# A nanobody on the helices of ribosomal protein bS20

A glutamate stood out on the binding site of the target, the bacterial small ribosomal subunit protein bS20. Its negative charge lay beside a helical surface of leucines, alanines and prolines, with lysine and arginine along the rim. The binder was a nanobody of 116 residues. All structures and binding outcomes described here were computed predictions, not measurements.

Target sequence: MANTKSAEKRARAARHARQRNVSVKSSFRTLTKRFDELLDQDPAQAERMLPSVLSALDQAAGRGVIHANTAARRKSRLAARLRARLAEGTTENGGS

Starting nanobody: EVQLVESGGGLVQAGGSLRLFCAASGFTVSDYSMAWLRQAPGKRREWVALILLGGDTDYADSVKDRFTISRDNAKNTVSLQMNSLKPEDTAIYFCARIRAFAIDLWGQGTQVTVSS

The predicted pose of the binder on its target:
């Protein structure tokens, strides 16, 4: 806990920021885990969830909860995963 | 009835630019992830550009920084701006709608030919 008024104010602000950061990290982790589960079980529902997952990553990066590079890598991984599923659907067996 | 109709293809010199359009009927383009794919003679169809639900975009490495996919909700179209075109970009270009992470609707394609 803070020992001086100025230090107490800074400690209080840091606790609030840390609490918000933990909540934001937990929220997008929950969304991405749910998305991964749904992608195999119910792709239509996973698709509906996709904007929320991407928005959560953007919000976490915008608030500084994660680095912008972390958000970009996770978006890139999601996009690569979607591309793999799309390539499976667009690949012609005779296209040797 | 749902349709995708591509337009804007043609002949262009290497280094030139071309803009393709994909007009959607019977559904709203902003409700779906959308893609452009292409097929060159004797080659497999390959994806080119993807615009996800929410607006994020992704591109094949071969076209990155040269092509831009976008949506125009007022016109209910998806477009592909192609800059710095190369002969290797010569192909039939297809617009596609994505549903449940699969393509469920194709356009007929528009030919792009890049001369050296």
């Amino acid at each position: 806990m803070a020992n001086t008024k100025s230090a107490e104010k800074r400690a209080r602000a840091a606790r609030h920021a840390r609490q918000r950061n933990v909540s934001v990290k937990s929220s997008f982790r929950t969304l991405t885990k749910r998305f991964d589960e749904l992608l195999d079980q119910d792709p239509a529902q996973a698709e509906r969830m996709l904007p929320s997952v991407l928005s959560a990553l953007d919000q976490a990066a915008g608030r500084g909860v994660i680095h912008a590079n972390t958000a970009a890598r996770r978006k890139s991984r999601l996009a690569a995963r979607l591309r793999a599923r799309l390539a499976e659907g667009t690949t012609e067996n005779g296209g040797s | 009835e749902v349709q995708l109709v591509e337009s804007g293809g043609g002949l262009v010199q290497a280094g030139g630019s071309l803009r393709l359009f994909c007009a959607a009927s019977g559904f709203t383009v902003s409700d779906y992830s959308m893609a452009w794919l292409r097929q060159a003679p004797g080659k497999r169809r390959e994806w080119v550009a993807l615009i996800l639900l929410g607006g994020d975009t992704d591109y094949a490495d071969s076209v990155k920084d040269r092509f831009t996919i976008s949506r125009d909700n007022a016109k209910n179209t998806v477009s592909l701006q192609m800059n710095s075109l190369k002969p290797e970009d010569t192909a039939i270009y297809f617009c596609a709608r994505i549903r449940a992470f699969a393509i469920d609707l194709w356009g007929q394609g528009t030919q792009v030919t890049v001369s050296s």

Residues are numbered sequentially along each chain, without an antibody numbering scheme. The glutamate was the target's Glu47. The nanobody met the site mainly through two loops, CDR2 and CDR3, with some framework contacts. Each variant was built on and compared with the baseline, the best design up to that point.

## The loops around the target's Glu47 and Pro51

The first mutation changed the binder's leucine 53 to alanine, in CDR2, where the leucine had rested against the target's Glu47 and Pro51. It was predicted to impair binding. No reliable pose emerged, perhaps because a methyl group was too short to cover the proline ring.

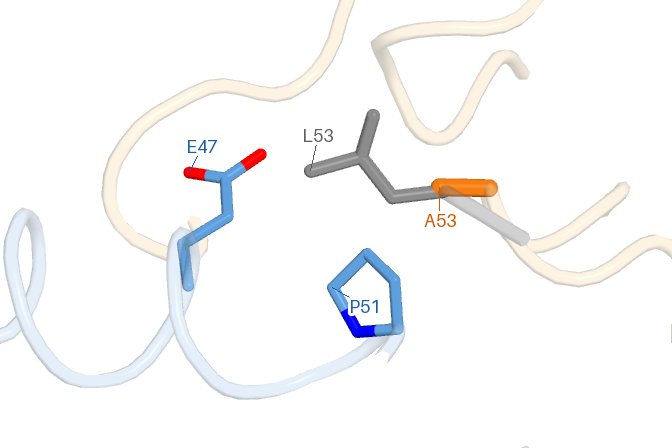
Leucine 53 to alanine near the target's Glu47 and Pro51, with the old side chain gray, the new one orange and target residues blue. Dashes in these pictures mark polar contacts in a single prediction; a bond that most other predictions lack is treated as absent in the text.

Changing the same leucine 53 to tyrosine put a large ring at the position facing the target's Glu47 and Pro51. This variant was less likely to bind, by the model. Its placement was also uncertain. With smaller and larger replacements both falling short, the spot seemed to suit leucine's size and branched shape.

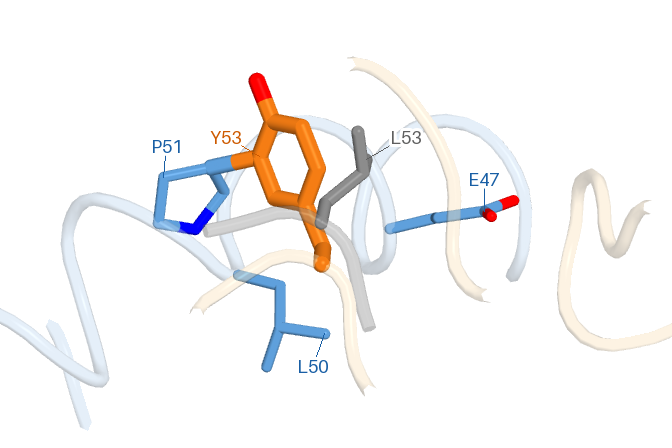
Leucine 53 to tyrosine, with the target's Glu47, Leu50 and Pro51.

The next variant combined leucine 53 to phenylalanine with alanine 100 to proline. The binder's Ala100, in CDR3, had touched the target's Pro43 and Ala44 and made a backbone hydrogen bond to Glu47. Computed binding went down, and no dependable pose was found. Proline has no backbone NH to donate and could have broken that bond, but the phenylalanine may also have been responsible.

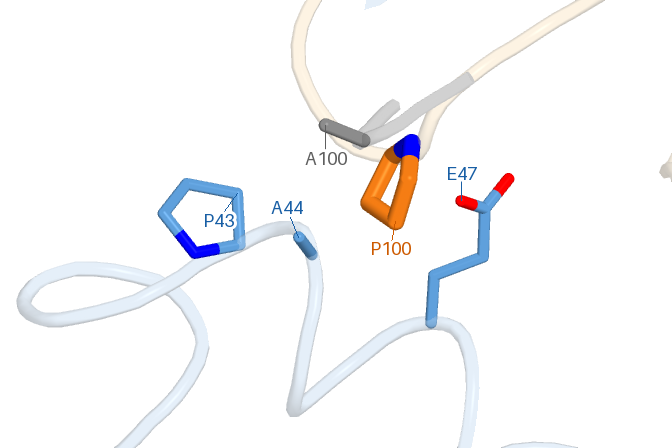
Alanine 100 to proline, laid onto the earlier design's pose, with the target's Pro43, Ala44 and Glu47.

## The charged rim and the CDR3 flank

Aspartate 56 to serine altered a CDR2 residue with mixed surroundings. The aspartate had lain against the target's Leu54 and formed a salt bridge with Lys75, while sitting near the like charge of the target's Asp58. Predicted binding stayed about the same, and the mutation was not kept. Serine only grazed Leu54, so losing an attraction and a repulsion together may have roughly balanced out.

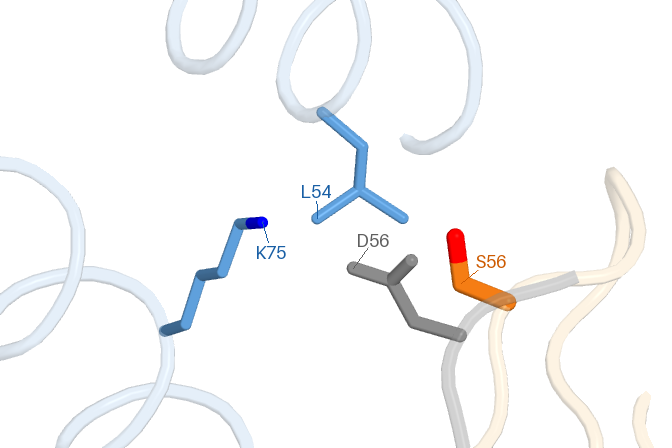
Aspartate 56 to serine, with the target's Leu54 and Lys75.

In CDR3, arginine 99 to glycine removed a side chain that had only brushed the target's Glu47. The mutation was expected to hurt. The complex had no trustworthy pose, and so faint a contact did not explain the loss. Glycine may have loosened the loop, or the positive charge may have helped from a distance.

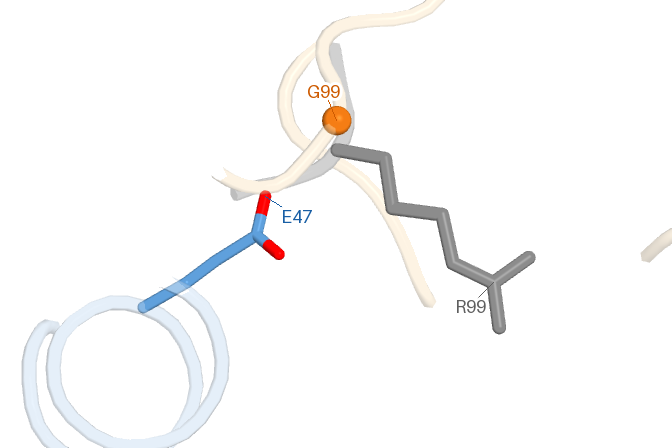
Arginine 99 to glycine, laid onto the earlier design's pose, with the target's Glu47.

Leucine 53 to phenylalanine was then paired with isoleucine 103 to asparagine. The leucine had contacted the target's Glu47 and Pro51, and the CDR3 isoleucine its Thr90. Together the mutations were predicted to diminish binding. The nanobody could not be placed with confidence, and the cost could not be divided between the bulkier ring and the more polar asparagine.

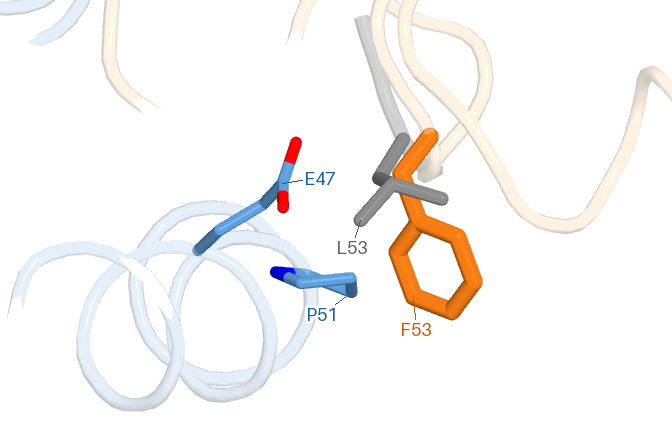
Leucine 53 to phenylalanine, laid onto the earlier design's pose, with the target's Glu47 and Pro51.

The binder's aspartate 58 to leucine replaced a CDR2 residue that had touched the target's Ala79 and formed a salt bridge with Arg83. Computed binding hardly moved, and the baseline stood. Leucine kept the Ala79 contact without the bridge, while the binder's Asp56 lost both its pairing with Lys75 and its closeness to the target's Asp58. These bridges seemed to add little overall, as is common where water competes for exposed charges.

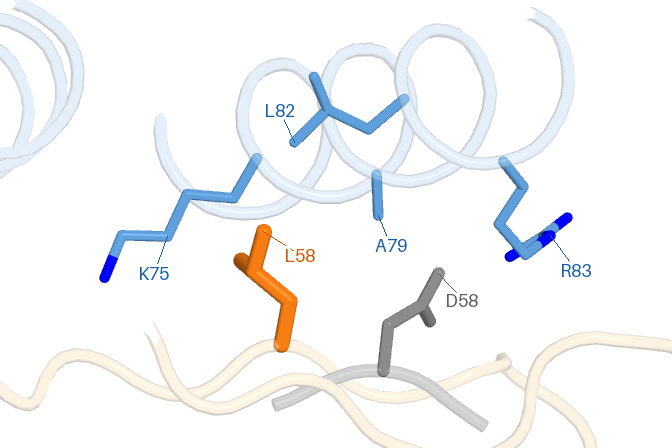
The binder's aspartate 58 to leucine, with the target's Lys75, Ala79, Leu82 and Arg83.

Aspartate 56 to leucine returned to the residue lying among the target's Leu54, Lys75 and Asp58. It was predicted to improve binding, and this variant became the baseline. Leucine nestled against Leu54, Lys75 and Ala79, although the binder's Ile103 lost contact with Thr90. Since serine had removed the charge without benefit, the gain probably came from added nonpolar contact. Even a lysine offers such a surface, along the hydrocarbon stem beneath its charged tip.

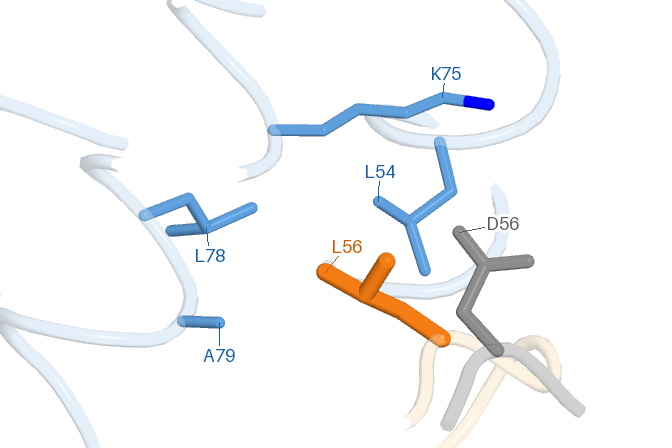
Aspartate 56 to leucine, with the target's Leu54, Lys75, Leu78 and Ala79.

Arginine 99 to lysine exchanged one positive residue for another at the binder's marginal contact with the target's Glu47. The variant was about as likely to bind, by the model, and was set aside. Lysine skimmed Glu47 just as arginine had, suggesting that arginine's particular head group was unnecessary.

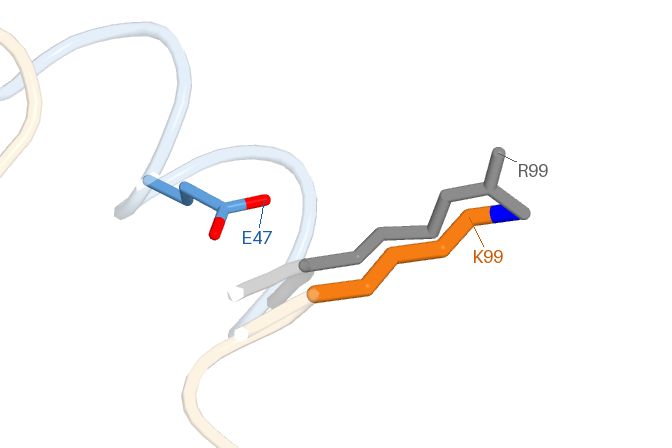
Arginine 99 to lysine, with the target's Glu47.

Two CDR2 neighbors changed together, glycine 55 to isoleucine and leucine 56 to glutamine. The glycine had made faint contact with the target's Leu54, and the leucine had lain against Leu54, Lys75 and Ala79. Computed binding fell sharply, with no credible pose. Polar residues at 56 had earlier allowed a pose, so crowding or backbone strain from the isoleucine was a plausible contributor, though neither mutation was tested alone.

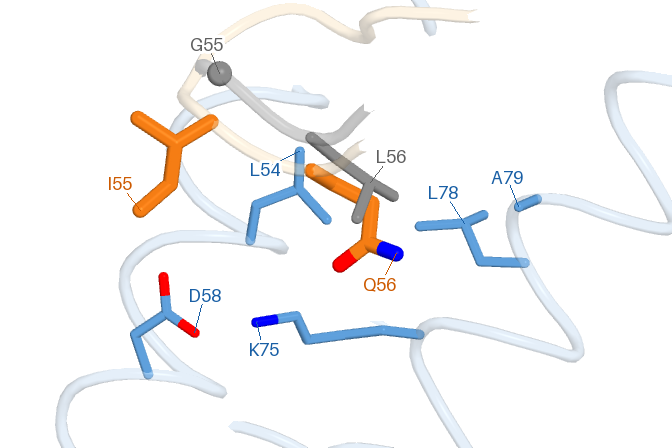
Glycine 55 to isoleucine and leucine 56 to glutamine, with the target's Leu54, Asp58, Lys75, Leu78 and Ala79.

## Along the target's Leu50, Leu82 and Leu86

Isoleucine 98 to lysine changed a CDR3 residue that had leaned on the target's Leu86. It was predicted to impair binding. Lysine still reached Leu86, so the contacts alone did not account for the drop. Bringing a charge into nonpolar surroundings may have cost it favorable interactions with water.

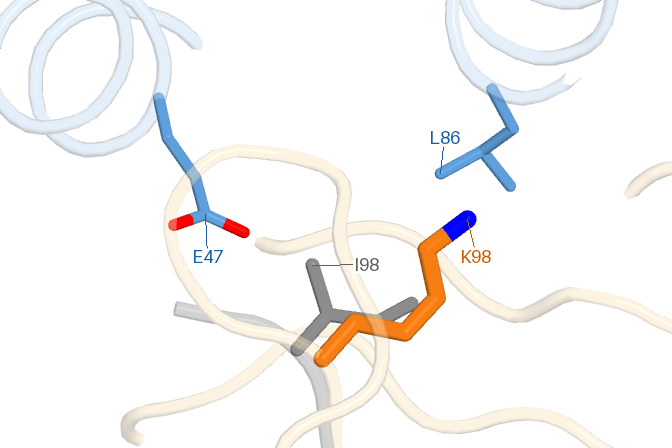
Isoleucine 98 to lysine, with the target's Glu47 and Leu86.

Another variant carried leucine 52 to valine and leucine 53 to phenylalanine. The binder's Leu52 had sat against the target's Leu50 and Leu82, and its Leu53 against Glu47 and Pro51. The pair was expected to hurt. Valine retained its partners, while phenylalanine held Pro51 but lost Glu47. Every variant with a ring at 53 had now fared worse, though the shorter valine might have shared the blame here.

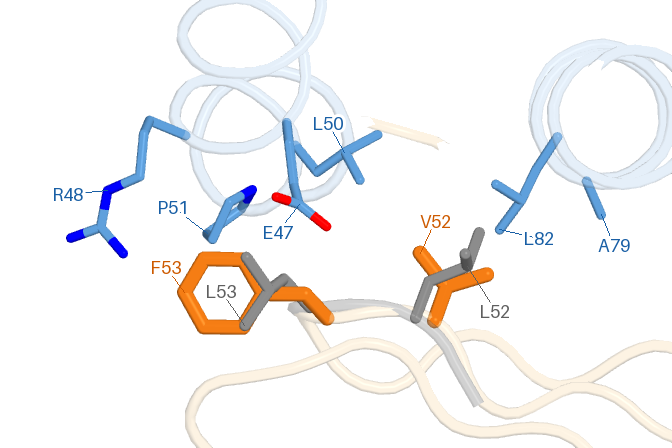
Leucine 52 to valine and leucine 53 to phenylalanine, with the target's Glu47, Arg48, Leu50, Pro51, Ala79 and Leu82.

The binder's aspartate 58 to glutamate lengthened the acid that had touched the target's Ala79 and bridged to Arg83. Predicted binding was essentially unchanged, so aspartate stayed. Glutamate preserved those interactions, and the binder's framework Trp47 gained contact with the target's Ala87. Together with the earlier leucine, this suggested a tolerant position.

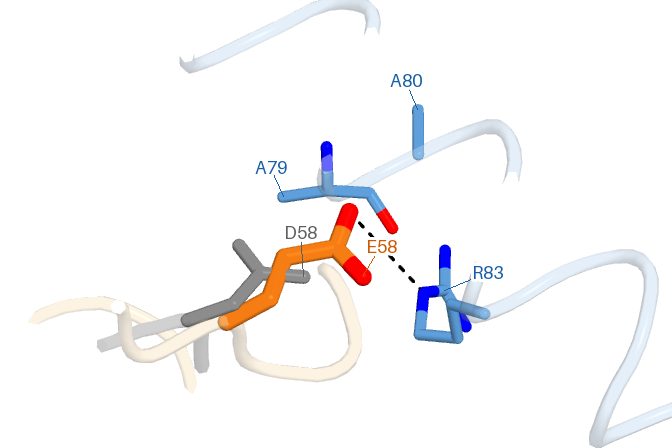
The binder's aspartate 58 to glutamate, with the target's Ala79, Ala80 and Arg83.

Leucine 52 to glycine removed the binder side chain that had spanned the target's Leu50 and Leu82. This variant was much less likely to bind, by the model. Glycine made no lasting contact, and although the binder's own Leu50 now reached Leu82, that did not compensate. The mutation probably left a gap in the hydrophobic center of the interface and may also have loosened CDR2.

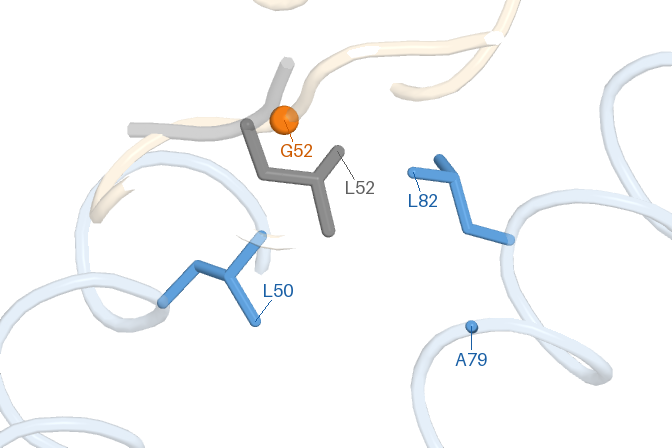
Leucine 52 to glycine, with the target's Leu50, Ala79 and Leu82.

## CDR3 and the target's Pro43 to Glu47

Arginine 99 to tyrosine came together with phenylalanine 101 to valine. The arginine had hardly met the target's Glu47, whereas the phenylalanine had reached Phe35, Leu39, Pro43, Ala46, Glu47, Leu50 and Leu82. The combination was predicted to boost binding and became the baseline. Tyrosine settled against Ala44. Valine contacted Pro43, Glu47, Leu82, Arg85 and Leu86, and its backbone formed a hydrogen bond to Glu47.

The smaller residue may have let the loop sit better against the glutamate, or the tyrosine may have supplied useful packing; their effects were not separated. A positive charge at 99 was evidently dispensable in this combination, which made loop flexibility the likelier reading of the earlier glycine result.

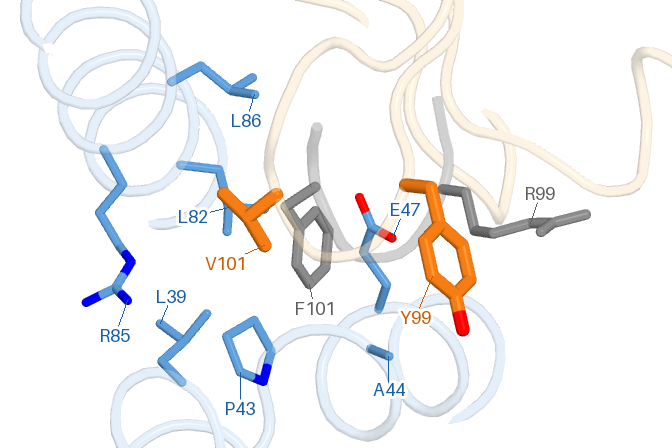
Arginine 99 to tyrosine and phenylalanine 101 to valine, with the target's Leu39, Pro43, Ala44, Glu47, Leu82, Arg85 and Leu86.

Next came isoleucine 98 to methionine with tyrosine 99 to tryptophan, at positions that had touched the target's Leu86 and Ala44, respectively. Computed binding went down. Both contacts survived, and the binder's Ser33 even gained a hydrogen bond to Glu47, so the contacts offered no explanation. Like lysine, methionine lacks isoleucine's rigid branching, but the larger tryptophan could equally have been the cause.

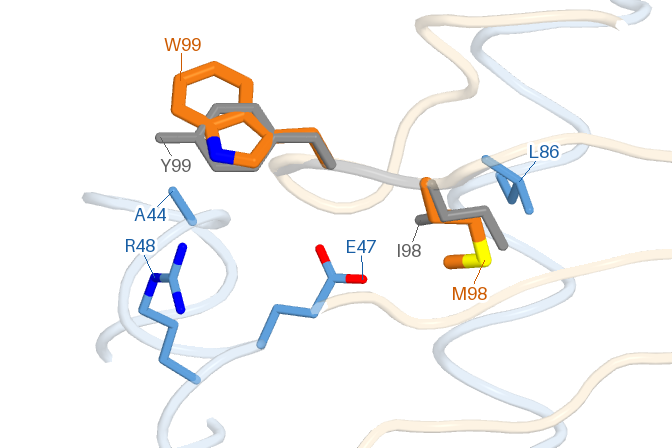
Isoleucine 98 to methionine and tyrosine 99 to tryptophan, with the target's Ala44, Glu47, Arg48 and Leu86.

## The residues facing the target's Leu50 and their neighbors

Serine 33 to threonine, in CDR1, was combined with leucine 53 to glycine. The serine had lightly touched the target's Glu47 and Leu50, while the leucine had covered those residues and Pro51. The variant was predicted to impair binding severely, and no reliable pose was obtained. Losing the leucine fitted the earlier alanine result, although an effect of threonine could not be excluded.

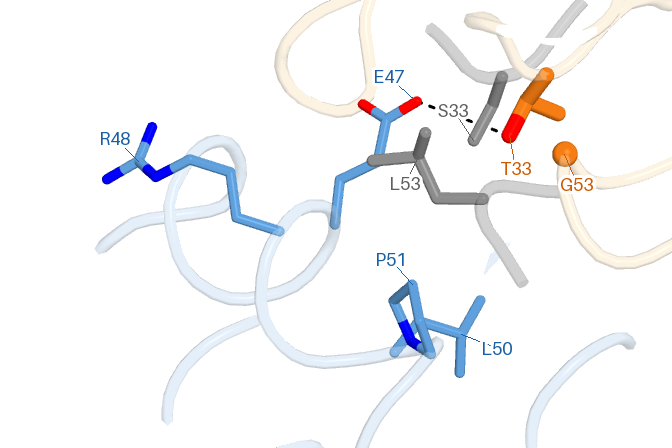
Serine 33 to threonine and leucine 53 to glycine, with the target's Glu47, Arg48, Leu50 and Pro51.

Within CDR2, leucine 50 to glutamine accompanied leucine 52 to phenylalanine. The binder's Leu50 had rested on the target's Leu86, and its Leu52 on the target's Leu50, Ala79 and Leu82. The pair was expected to help and was carried forward.

Phenylalanine kept the same partners, while glutamine only brushed Leu86. The binder's Trp47 lost contact with Leu86, and its Leu53 with the target's Leu50. The ring may have filled the hydrophobic center more fully, consistent with the poorer results for valine and glycine, but neither mutation could be credited alone.

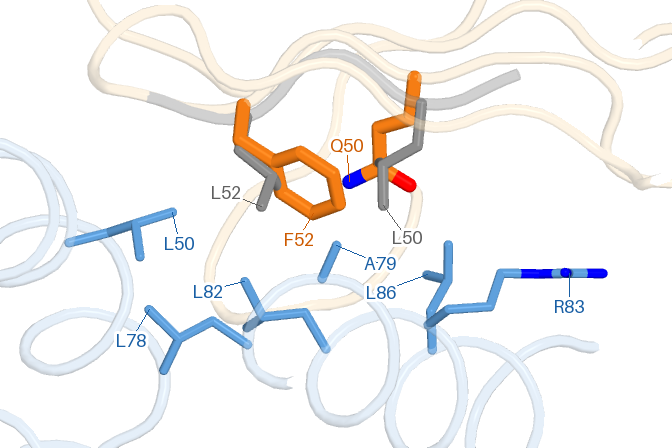
The binder's leucine 50 to glutamine and leucine 52 to phenylalanine, with the target's Leu50, Leu78, Ala79, Leu82, Arg83 and Leu86.

## The whole interface

That variant was the best overall. It carried leucine 50 to glutamine, leucine 52 to phenylalanine, aspartate 56 to leucine, arginine 99 to tyrosine and phenylalanine 101 to valine. Its interface was confidently modelled, and it was far more likely to bind, by the model, than the starting nanobody.

Final nanobody: EVQLVESGGGLVQAGGSLRLFCAASGFTVSDYSMAWLRQAPGKRREWVAQIFLGGLTDYADSVKDRFTISRDNAKNTVSLQMNSLKPEDTAIYFCARIYAVAIDLWGQGTQVTVSS

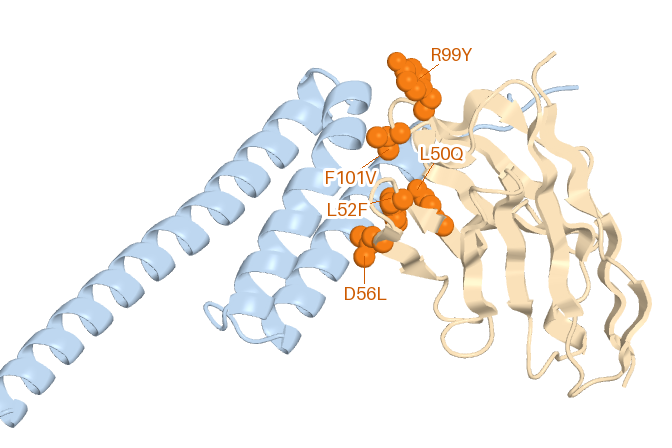
The final complex, with the target pale blue, the binder pale orange and the side chains that differ from the start as orange spheres.

The predictions favored a binder that covered this target's helices with well-fitted nonpolar side chains. In CDR2, that meant a large hydrophobic residue at 52 over the target's Leu50, Ala79 and Leu82, leucine at 53 against Glu47 and Pro51, and leucine at 56 across Leu54, Lys75 and Ala79. In CDR3, they favored isoleucine at 98 against the target's Leu86, and tyrosine at 99 paired with valine at 101, with the backbone at 100 and 101 hydrogen bonding to Glu47.

Salt bridges to the target's Lys75 and Arg83 appeared dispensable, and binder position 58 accepted either acid or leucine. The predictions argued against glycine at 52 or 99, small or aromatic residues at 53, and lysine at 98. Isoleucine at 55 with glutamine at 56, and proline at 100, also called for caution, though these appeared only in combined mutations.